User: The target is 4-carboxymuconolactone decarboxylase from Bacillaceae: MTQKDERYKKGMEVLGKLTDETNLNLLKRFNDINSDFEDMMISFGYGEIWTRDQLDLKQRALITLSSLITQGAFDALRFHVRAALHAGLEPKEIVEVVIHCAAYAGFPKSVTAFPIVMEIFEEEGIKLEGNNE

The starting nanobody, numbered sequentially along its chain: QVQLVESGGGLVQPGGSLRLSCAASGFTLIDYDSYWVRQAPGKGPEWLSHMRGLEGSTKYTDSVKGRFTISRDNAKNTLYLQMNSLKPDDTAVYYCVAIRDLPFYKKYWGQGTQVTVSS

Predicted starting complex, target first:
Amino acid sequence: MTQKDERYKKGMEVLGKLTDETNLNLLKRFNDINSDFEDMMISFGYGEIWTRDQLDLKQRALITLSSLITQGAFDALRFHVRAALHAGLEPKEIVEVVIHCAAYAGFPKSVTAFPIVMEIFEEEGIKLEGNNE
Amino acid sequence: QVQLVESGGGLVQPGGSLRLSCAASGFTLIDYDSYWVRQAPGKGPEWLSHMRGLEGSTKYTDSVKGRFTISRDNAKNTLYLQMNSLKPDDTAVYYCVAIRDLPFYKKYWGQGTQVTVSS
């Protein structure tokens, strides 16, 4: 067994905690088009970094959200908001990341991120406490 | 080439039933999470129900739980919404939506079908 195979297996296990089986299976099928890039992402990102035990899954999800908002990587943000819910973050905690980023990444980034977060909450059937519309 | 086409809407009396269909082409529904969304006049969109792709698990918002049933025919690549015990408040344009997060985020919307519940 190659080192690549072991890292990839660990990466897929982490992704299994962050997304559903449908997305995992589609990712495997997509490898036919751009397999080297996705193999590197899964093996290194999820297999080597996300498996480190100094921070737990929820803590890593928080860092990821903050980084993506700061970068303006909003397509990746959509996946990672849903992944943060899978990791066990509360909706209020995810909203707090967006608020916190206003101070450190600027209000425009947070203003753009906020509707994206709310869109994912709608898709997941999540209603925030205190929003009694 | 990618297309979602809803059908089966129409005028129905309160208490009646309708079955909406959403035919997908250019992609395979089982690879996506599928949703029914409605938009009533003067209101924002309401996400009613979804079905997870491969797993087939379902979820409903409270306003339709027990009255509406989402289902999928994989051989026909078609999503359905069985709507029973219809109320005037169910009057809206109904859309099907297909979403996946990986490997890249994709979200496809149908054109919508009108449902009118009126005496």
């Amino acid at each position: 067994m190659t080192q690549k195979d072991e890292r990839y297996k660990k990466g897929m296990e982490v992704l299994g905690k962050l997304t559903d089986e449908t997305n995992l299976n589609l990712l495997k099928r997509f490898n036919d088009i751009n397999s080297d890039f996705e193999d590197m992402m899964i093996s290194f990102g999820y297999g080597e970094i996300w498996t480190r035990d100094q921070l737990d899954l929820k803590q890593r999800a928080l860092i990821t959200l903050s980084s993506l908002i700061t970068q303006g990587a909003f397509d990746a943000l959509r996946f990672h908001v849903r992944a943060a819910l899978h990791a066990g973050l509360e909706p209020k905690e995810i909203v707090e990341v967006v608020i916190h980023c206003a101070a450190y990444a600027g209000f425009p980034k947070s203003v753009t991120a906020f509707p994206i977060v709310m869109e994912i909450f709608e898709e997941e059937g999540i209603k925030l406490e205190g929003n009694n519309e | 080439q990618v297309q979602l086409v809803e059908s089966g809407g129409g005028l129905v009396q309160p208490g009646g039933s309708l079955r909406l269909s959403c035919a997908a082409s250019g992609f395979t529904l089982i690879d996506y999470d599928s949703y029914w969304v409605r938009q009533a006049p003067g209101k924002g969109p309401e996400w009613l129900s979804h079905m997870r792709g491969l797993e087939g698990s379902t979820k409903y918002t409270d306003s339709v739980k027990g009255r509406f049933t989402i289902s999928r025919d994989n051989a026909k690549n078609t999503l359905y919404l069985q709507m029973n015990s219809l109320k005037p408040d169910d009057t809206a344009v109904y859309y099907c939506v297909a979403i996946r997060d990986l490997p890249f985020y994709k979200k496809y919307w149908g054109q919508g079908t009108q449902v009118t519940v009126s005496s």

Advisor: All structures and binding changes here are computed predictions, not measurements.

User: Rate the binder mutation L54E in the predictions: helps, hurts, or neutral?

Advisor: It hurts predicted binding. In CDR2, Leu54 rests against the target's Glu21 and Thr22, and its backbone hydrogen-bonds to Thr22. The variant cannot be placed reliably, but a negative charge beside Glu21 is a plausible problem. The starting design remains the parent, the best design so far.

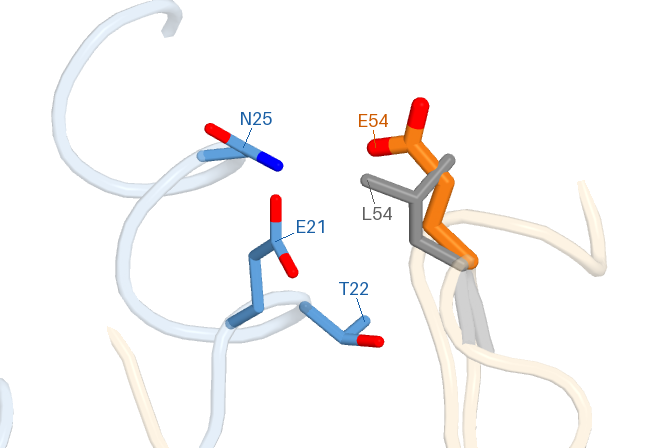
L54E laid onto the parent's pose near target Glu21, Thr22 and Asn25, with the old side chain gray, the new one orange and target residues blue. In every panel, a dashed line is a polar contact in that particular model; the text goes by what most predictions agree on, which may be fewer bonds.

User: Tell me whether the R100L variant gains or loses predicted affinity.

Advisor: Neither; predicted affinity is about the same, so the parent stays. Arg100 in CDR3 lies against target Leu26, whereas leucine only grazes target Arg29. Binder Leu102 also loses its backbone hydrogen bond to target Asn23, apparently at little cost.

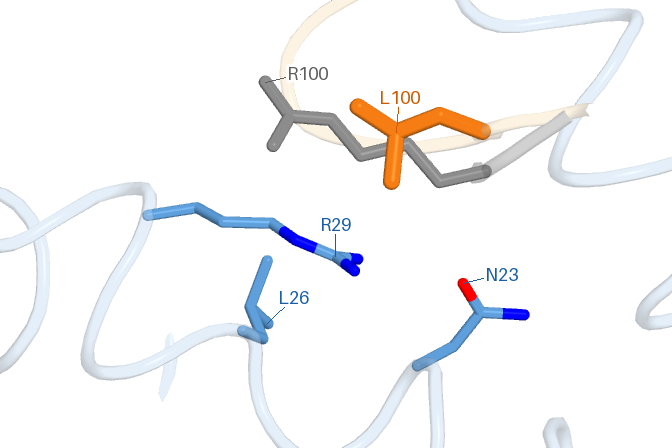
R100L with target Asn23, Leu26 and Arg29.

User: Is modelled binding lower or higher after L54N?

Advisor: Neither; it is essentially the same in the model. Asparagine gives up leucine's packing against target Glu21 and Thr22 but keeps the backbone hydrogen bond to Thr22, which may matter more than a hydrophobic side chain. The parent keeps leucine.

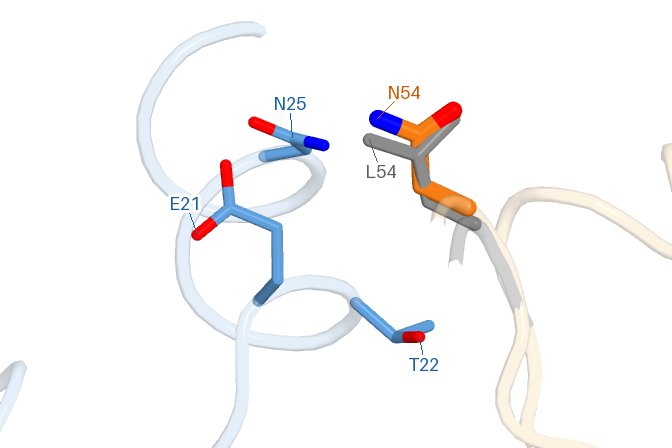
L54N beside target Glu21, Thr22 and Asn25.

User: Statement: L102F is predicted to impair recognition of the target. True?

Advisor: Not true; predicted recognition stays steady. Leu102 in CDR3 contacts target Asn23 and Phe79. Phenylalanine additionally reaches target Leu27 and Met41, but binder positions 101 and 102 lose their backbone hydrogen bonds to Asn23. The gains and losses may cancel, and the mutation is not kept.

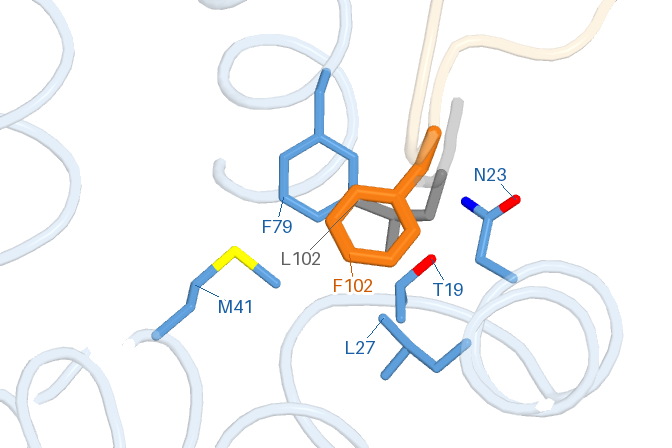
L102F among target Asn23, Leu27, Met41 and Phe79.

User: Any predicted binding benefit from P103V?

Advisor: None. It is a large predicted liability. Pro103 in CDR3 sits against target Phe30, and with valine the model finds no dependable arrangement of the complex. Proline restricts the backbone, so it may hold the loop in a shape that fits the target.

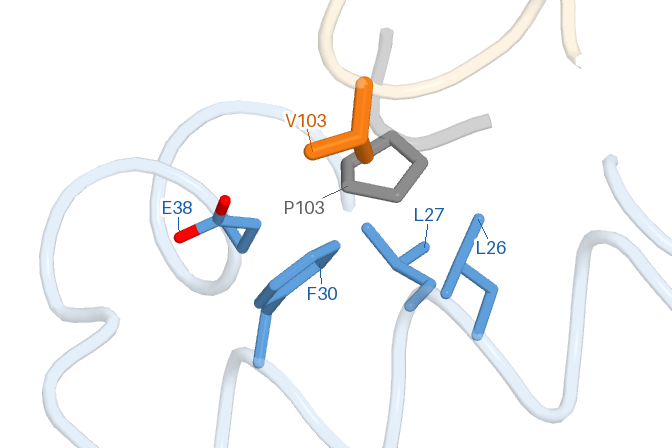
P103V with target Leu26, Leu27, Phe30 and Glu38.

User: Does E55D bring about stronger computed binding than the parent's?

Advisor: No; computed binding roughly matches the parent's. Glu55 in CDR2 touches target Glu21 and hydrogen-bonds to its backbone, but sits near the like charges of target Asp20 and Glu21. The shorter aspartate only brushes target Thr22. Binder Tyr35, Arg52 and Asp101 also lose contacts with target Glu123, Glu124 and Phe79, respectively. Reduced repulsion may offset these losses. Glu55 stays.

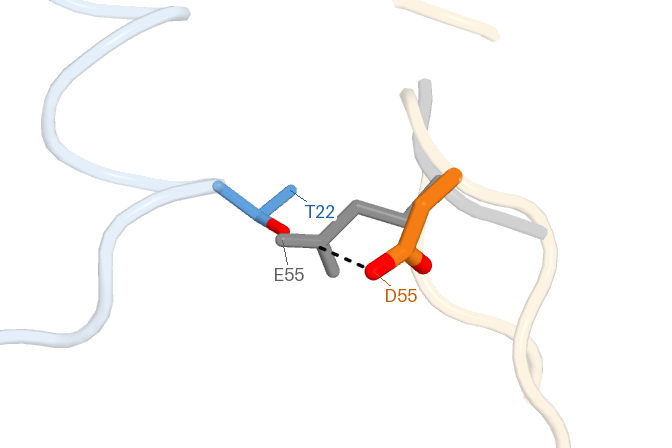
E55D near target Thr22, with the parent laid onto the new pose.

User: Rate R52E in the model: helps, hurts, or neutral?

Advisor: It hurts predicted binding badly. Arg52 in CDR2 forms a salt bridge with target Glu124, while the variant has no trustworthy placement. Reversing the charge probably sets up repulsion from an acidic surface that also includes target Asp20.

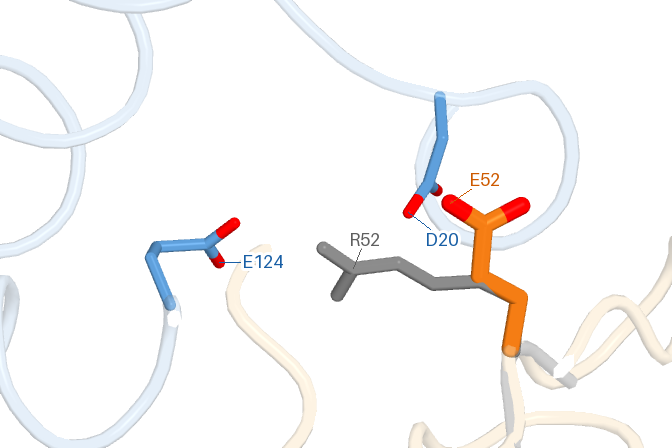
R52E laid onto the parent's pose, with target Asp20 and Glu124.

User: Tell me whether the D33N variant gains or loses computed affinity.

Advisor: It gains computed affinity, by a large margin. Asp33 in CDR1 puts a negative charge close to target Asp20. Asparagine is similar in size but neutral, with an amide that can donate hydrogen bonds, and it bonds to target Asp20 and Thr22. Turning repulsion into attraction seems to outweigh the loss of binder Tyr35's contact with target Glu123 and binder Arg52's salt bridge to target Glu124. This variant becomes the parent.

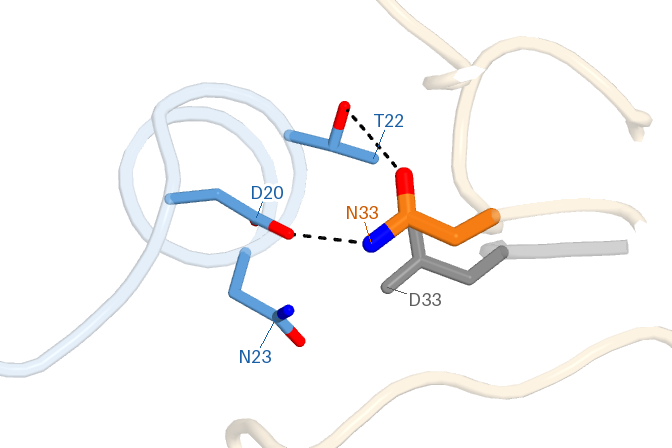
D33N with target Asp20, Thr22 and Asn23.

User: Is predicted binding lower or higher after L54I?

Advisor: Neither; it is predicted to be much the same. In the new parent, Leu54 touches target Glu21, Thr22 and Asn25. Isoleucine, similar in size and chemistry, misses Asn25 but retains the rest, including the backbone hydrogen bond. Binder Pro103 loses contact with target Leu26 without evident cost. Leucine stays.

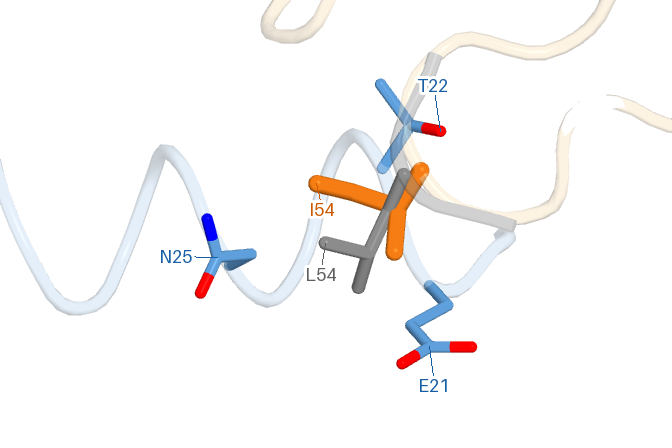
L54I beside target Glu21, Thr22 and Asn25.

User: Statement: D31I would impair modelled recognition of the target. True?

Advisor: True, modelled recognition is severely impaired. Asp31 in CDR1 leans on target Leu26 and forms a salt bridge with target Arg29. Isoleucine preserves only the Leu26 contact, which points to the salt bridge as the important part. Whether an acidic residue is worth removing appears to depend on the charge it faces.

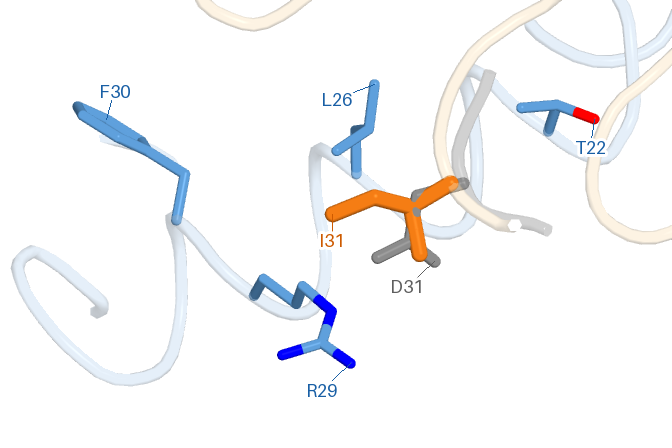
D31I with target Thr22, Leu26, Arg29 and Phe30.

User: Any expected binding benefit from L102H?

Advisor: None. It is a predicted liability. Histidine still meets target Asn23 and Phe79 and adds Leu27, but loses the backbone hydrogen bond to Asn23, while binder Pro103 leaves target Leu26. Phenylalanine loses that bond without harm in its trial, so histidine's polarity among hydrophobic neighbours may be the difference.

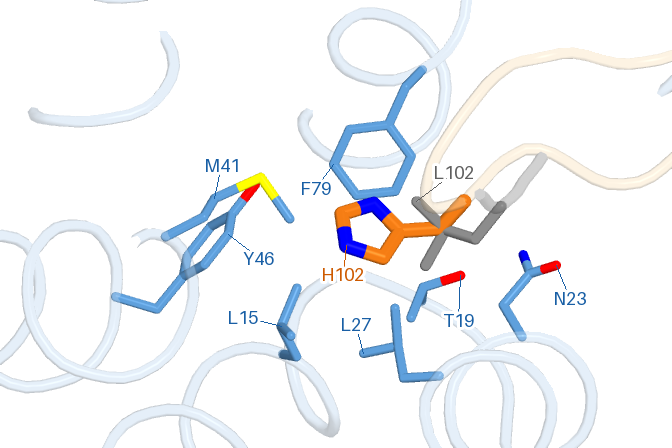
L102H among target residues including Asn23, Leu27 and Phe79.

User: Does Y105D give stronger predicted binding than the parent's?

Advisor: No, predicted binding weakens sharply. Tyr105 in CDR3 lies against target Arg78, Ile120 and Glu123, and hydrogen-bonds to Glu123. The variant's binding geometry is uncertain, but aspartate probably cannot cover the same surface as the ring, and it would bring a negative charge toward Glu123.

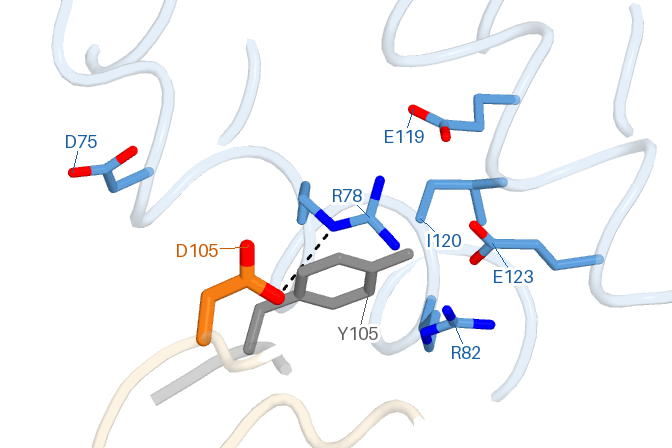
Y105D with target residues including Arg78, Ile120 and Glu123.

User: Rate the predicted effect of L54G: helps, hurts, or neutral?

Advisor: It hurts modelled binding. Glycine makes only glancing contact with target Thr22 and loses the backbone hydrogen bond that asparagine and isoleucine both keep, perhaps because it loosens the loop. Binder Pro103 also leaves target Leu26, and a new salt bridge from binder Arg52 to target Asp20 does not rescue the variant.

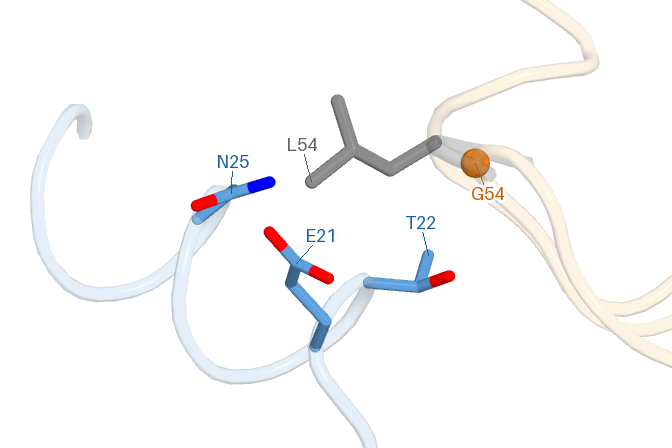
L54G beside target Glu21, Thr22 and Asn25.

User: Tell me whether L102M gains or loses affinity in the model.

Advisor: Neither; modelled affinity is about level. Methionine, flexible and hydrophobic, seems a fair substitute for leucine: it retains the contacts with target Asn23 and Phe79, including the backbone hydrogen bond, and adds Leu27. Binder Arg52 again pairs with target Asp20. These additions bring no clear gain, so the parent stays.

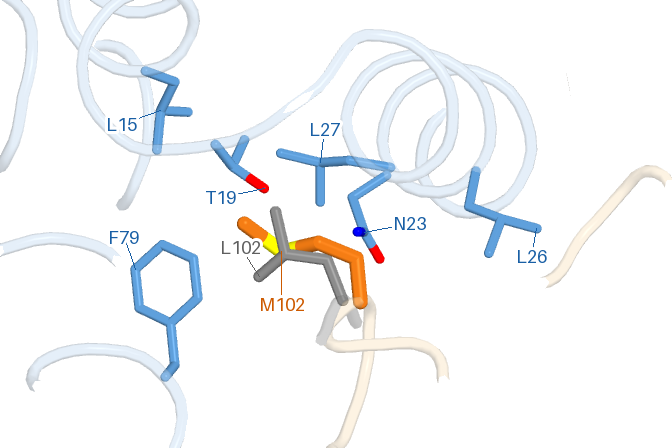
L102M among target residues including Asn23, Leu27 and Phe79.

User: Is computed binding lower or higher after L102D?

Advisor: Far lower, by prediction. Leucine's contacts with target Asn23 and Phe79 give way to a complex the model cannot settle. Burying a charge beside Phe79 is probably costly. That fits this position's series: phenylalanine and methionine are tolerated, polar histidine is worse, and charged aspartate is much worse.

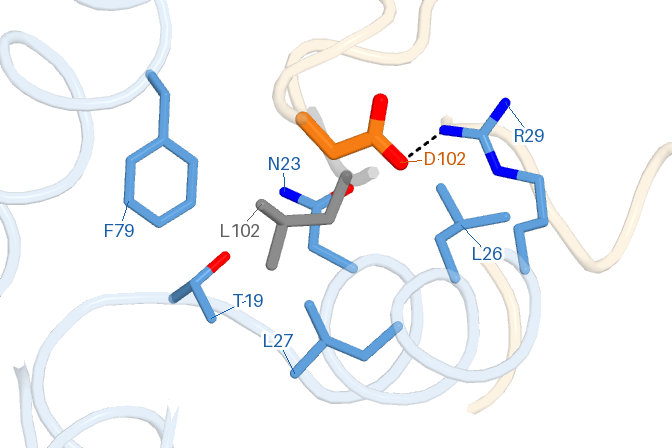
L102D with target residues including Asn23, Leu26, Leu27 and Phe79.

User: Statement: R52K is expected to impair recognition of the target. True?

Advisor: Not true; predicted recognition improves. In the parent, Arg52 only skims target Asp20 and Thr22. Lysine keeps the positive charge and forms a salt bridge with Asp20, although binder Pro103 loses contact with target Leu26. The shorter side chain may fit this pairing better. Arginine makes the same bridge in the L54G and L102M trials without a net gain, so the bridge alone may not explain it. R52K joins D33N in the parent.

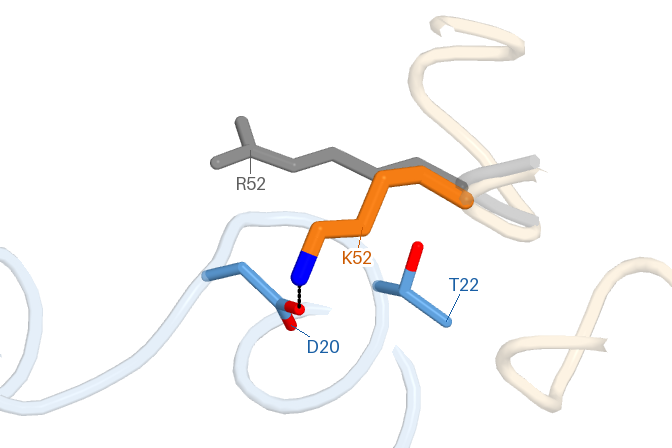
R52K with target Asp20 and Thr22.

User: Any modelled binding benefit from G53A?

Advisor: None. It is a liability in the model. Gly53 in CDR2 makes a backbone hydrogen bond to target Thr22, whereas alanine touches target Leu26 instead. Binder Leu54 gains contacts with target Leu26 and Arg29 but loses Glu21 and its own bond to Thr22, and binder Asn33 loses its bond to target Asp20. The added methyl group seems to shift the loop away from its polar partners.

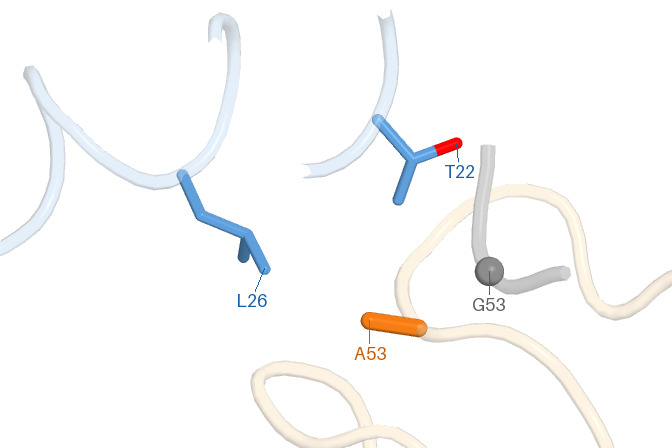
G53A with target Thr22 and Leu26.

User: Which design is best overall?

Advisor: The one carrying D33N and R52K. Its predicted binding is far better than the starting design's, with moderate confidence in the modelled interface.

Its sequence is: QVQLVESGGGLVQPGGSLRLSCAASGFTLIDYNSYWVRQAPGKGPEWLSHMKGLEGSTKYTDSVKGRFTISRDNAKNTLYLQMNSLKPDDTAVYYCVAIRDLPFYKKYWGQGTQVTVSS

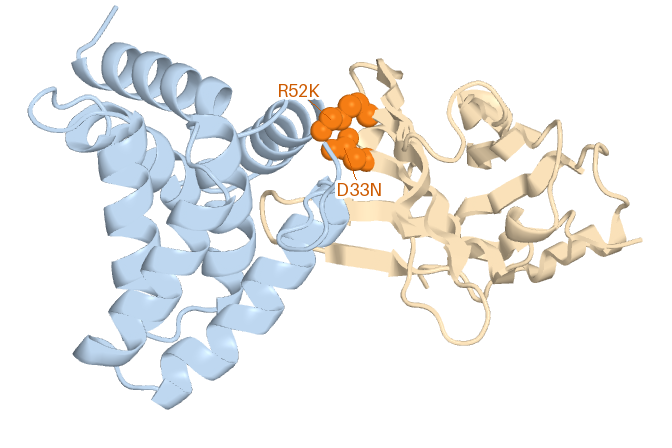
The final complex, with the target pale blue, the binder pale orange and the D33N and R52K side chains as orange spheres.

User: What does this target want from a binder?

Advisor: Around target Asp20, Glu21 and Thr22, the predictions favor a neutral hydrogen-bond donor at binder position 33 and a positive charge at 52, with lysine ahead of arginine. They also favor backbone hydrogen bonds to Thr22 from glycine at 53 and from leucine, isoleucine or asparagine at 54. Opposite target Arg29, they favor the negative charge of binder Asp31.

In CDR3, they favor a hydrophobic residue at 102 against target Leu27 and Phe79, Pro103 against target Phe30, and Tyr105 against target Arg78 and Glu123. Binder Asp101 pairs with target Arg82, and binder Lys107 with target Glu119 and Glu123, though no trial mutates either.

The predictions argue against acidic side chains at binder positions 33, 52, 54, 102 and 105, histidine at 102, and mutations likely to disturb loop shape, such as G53A, L54G and P103V.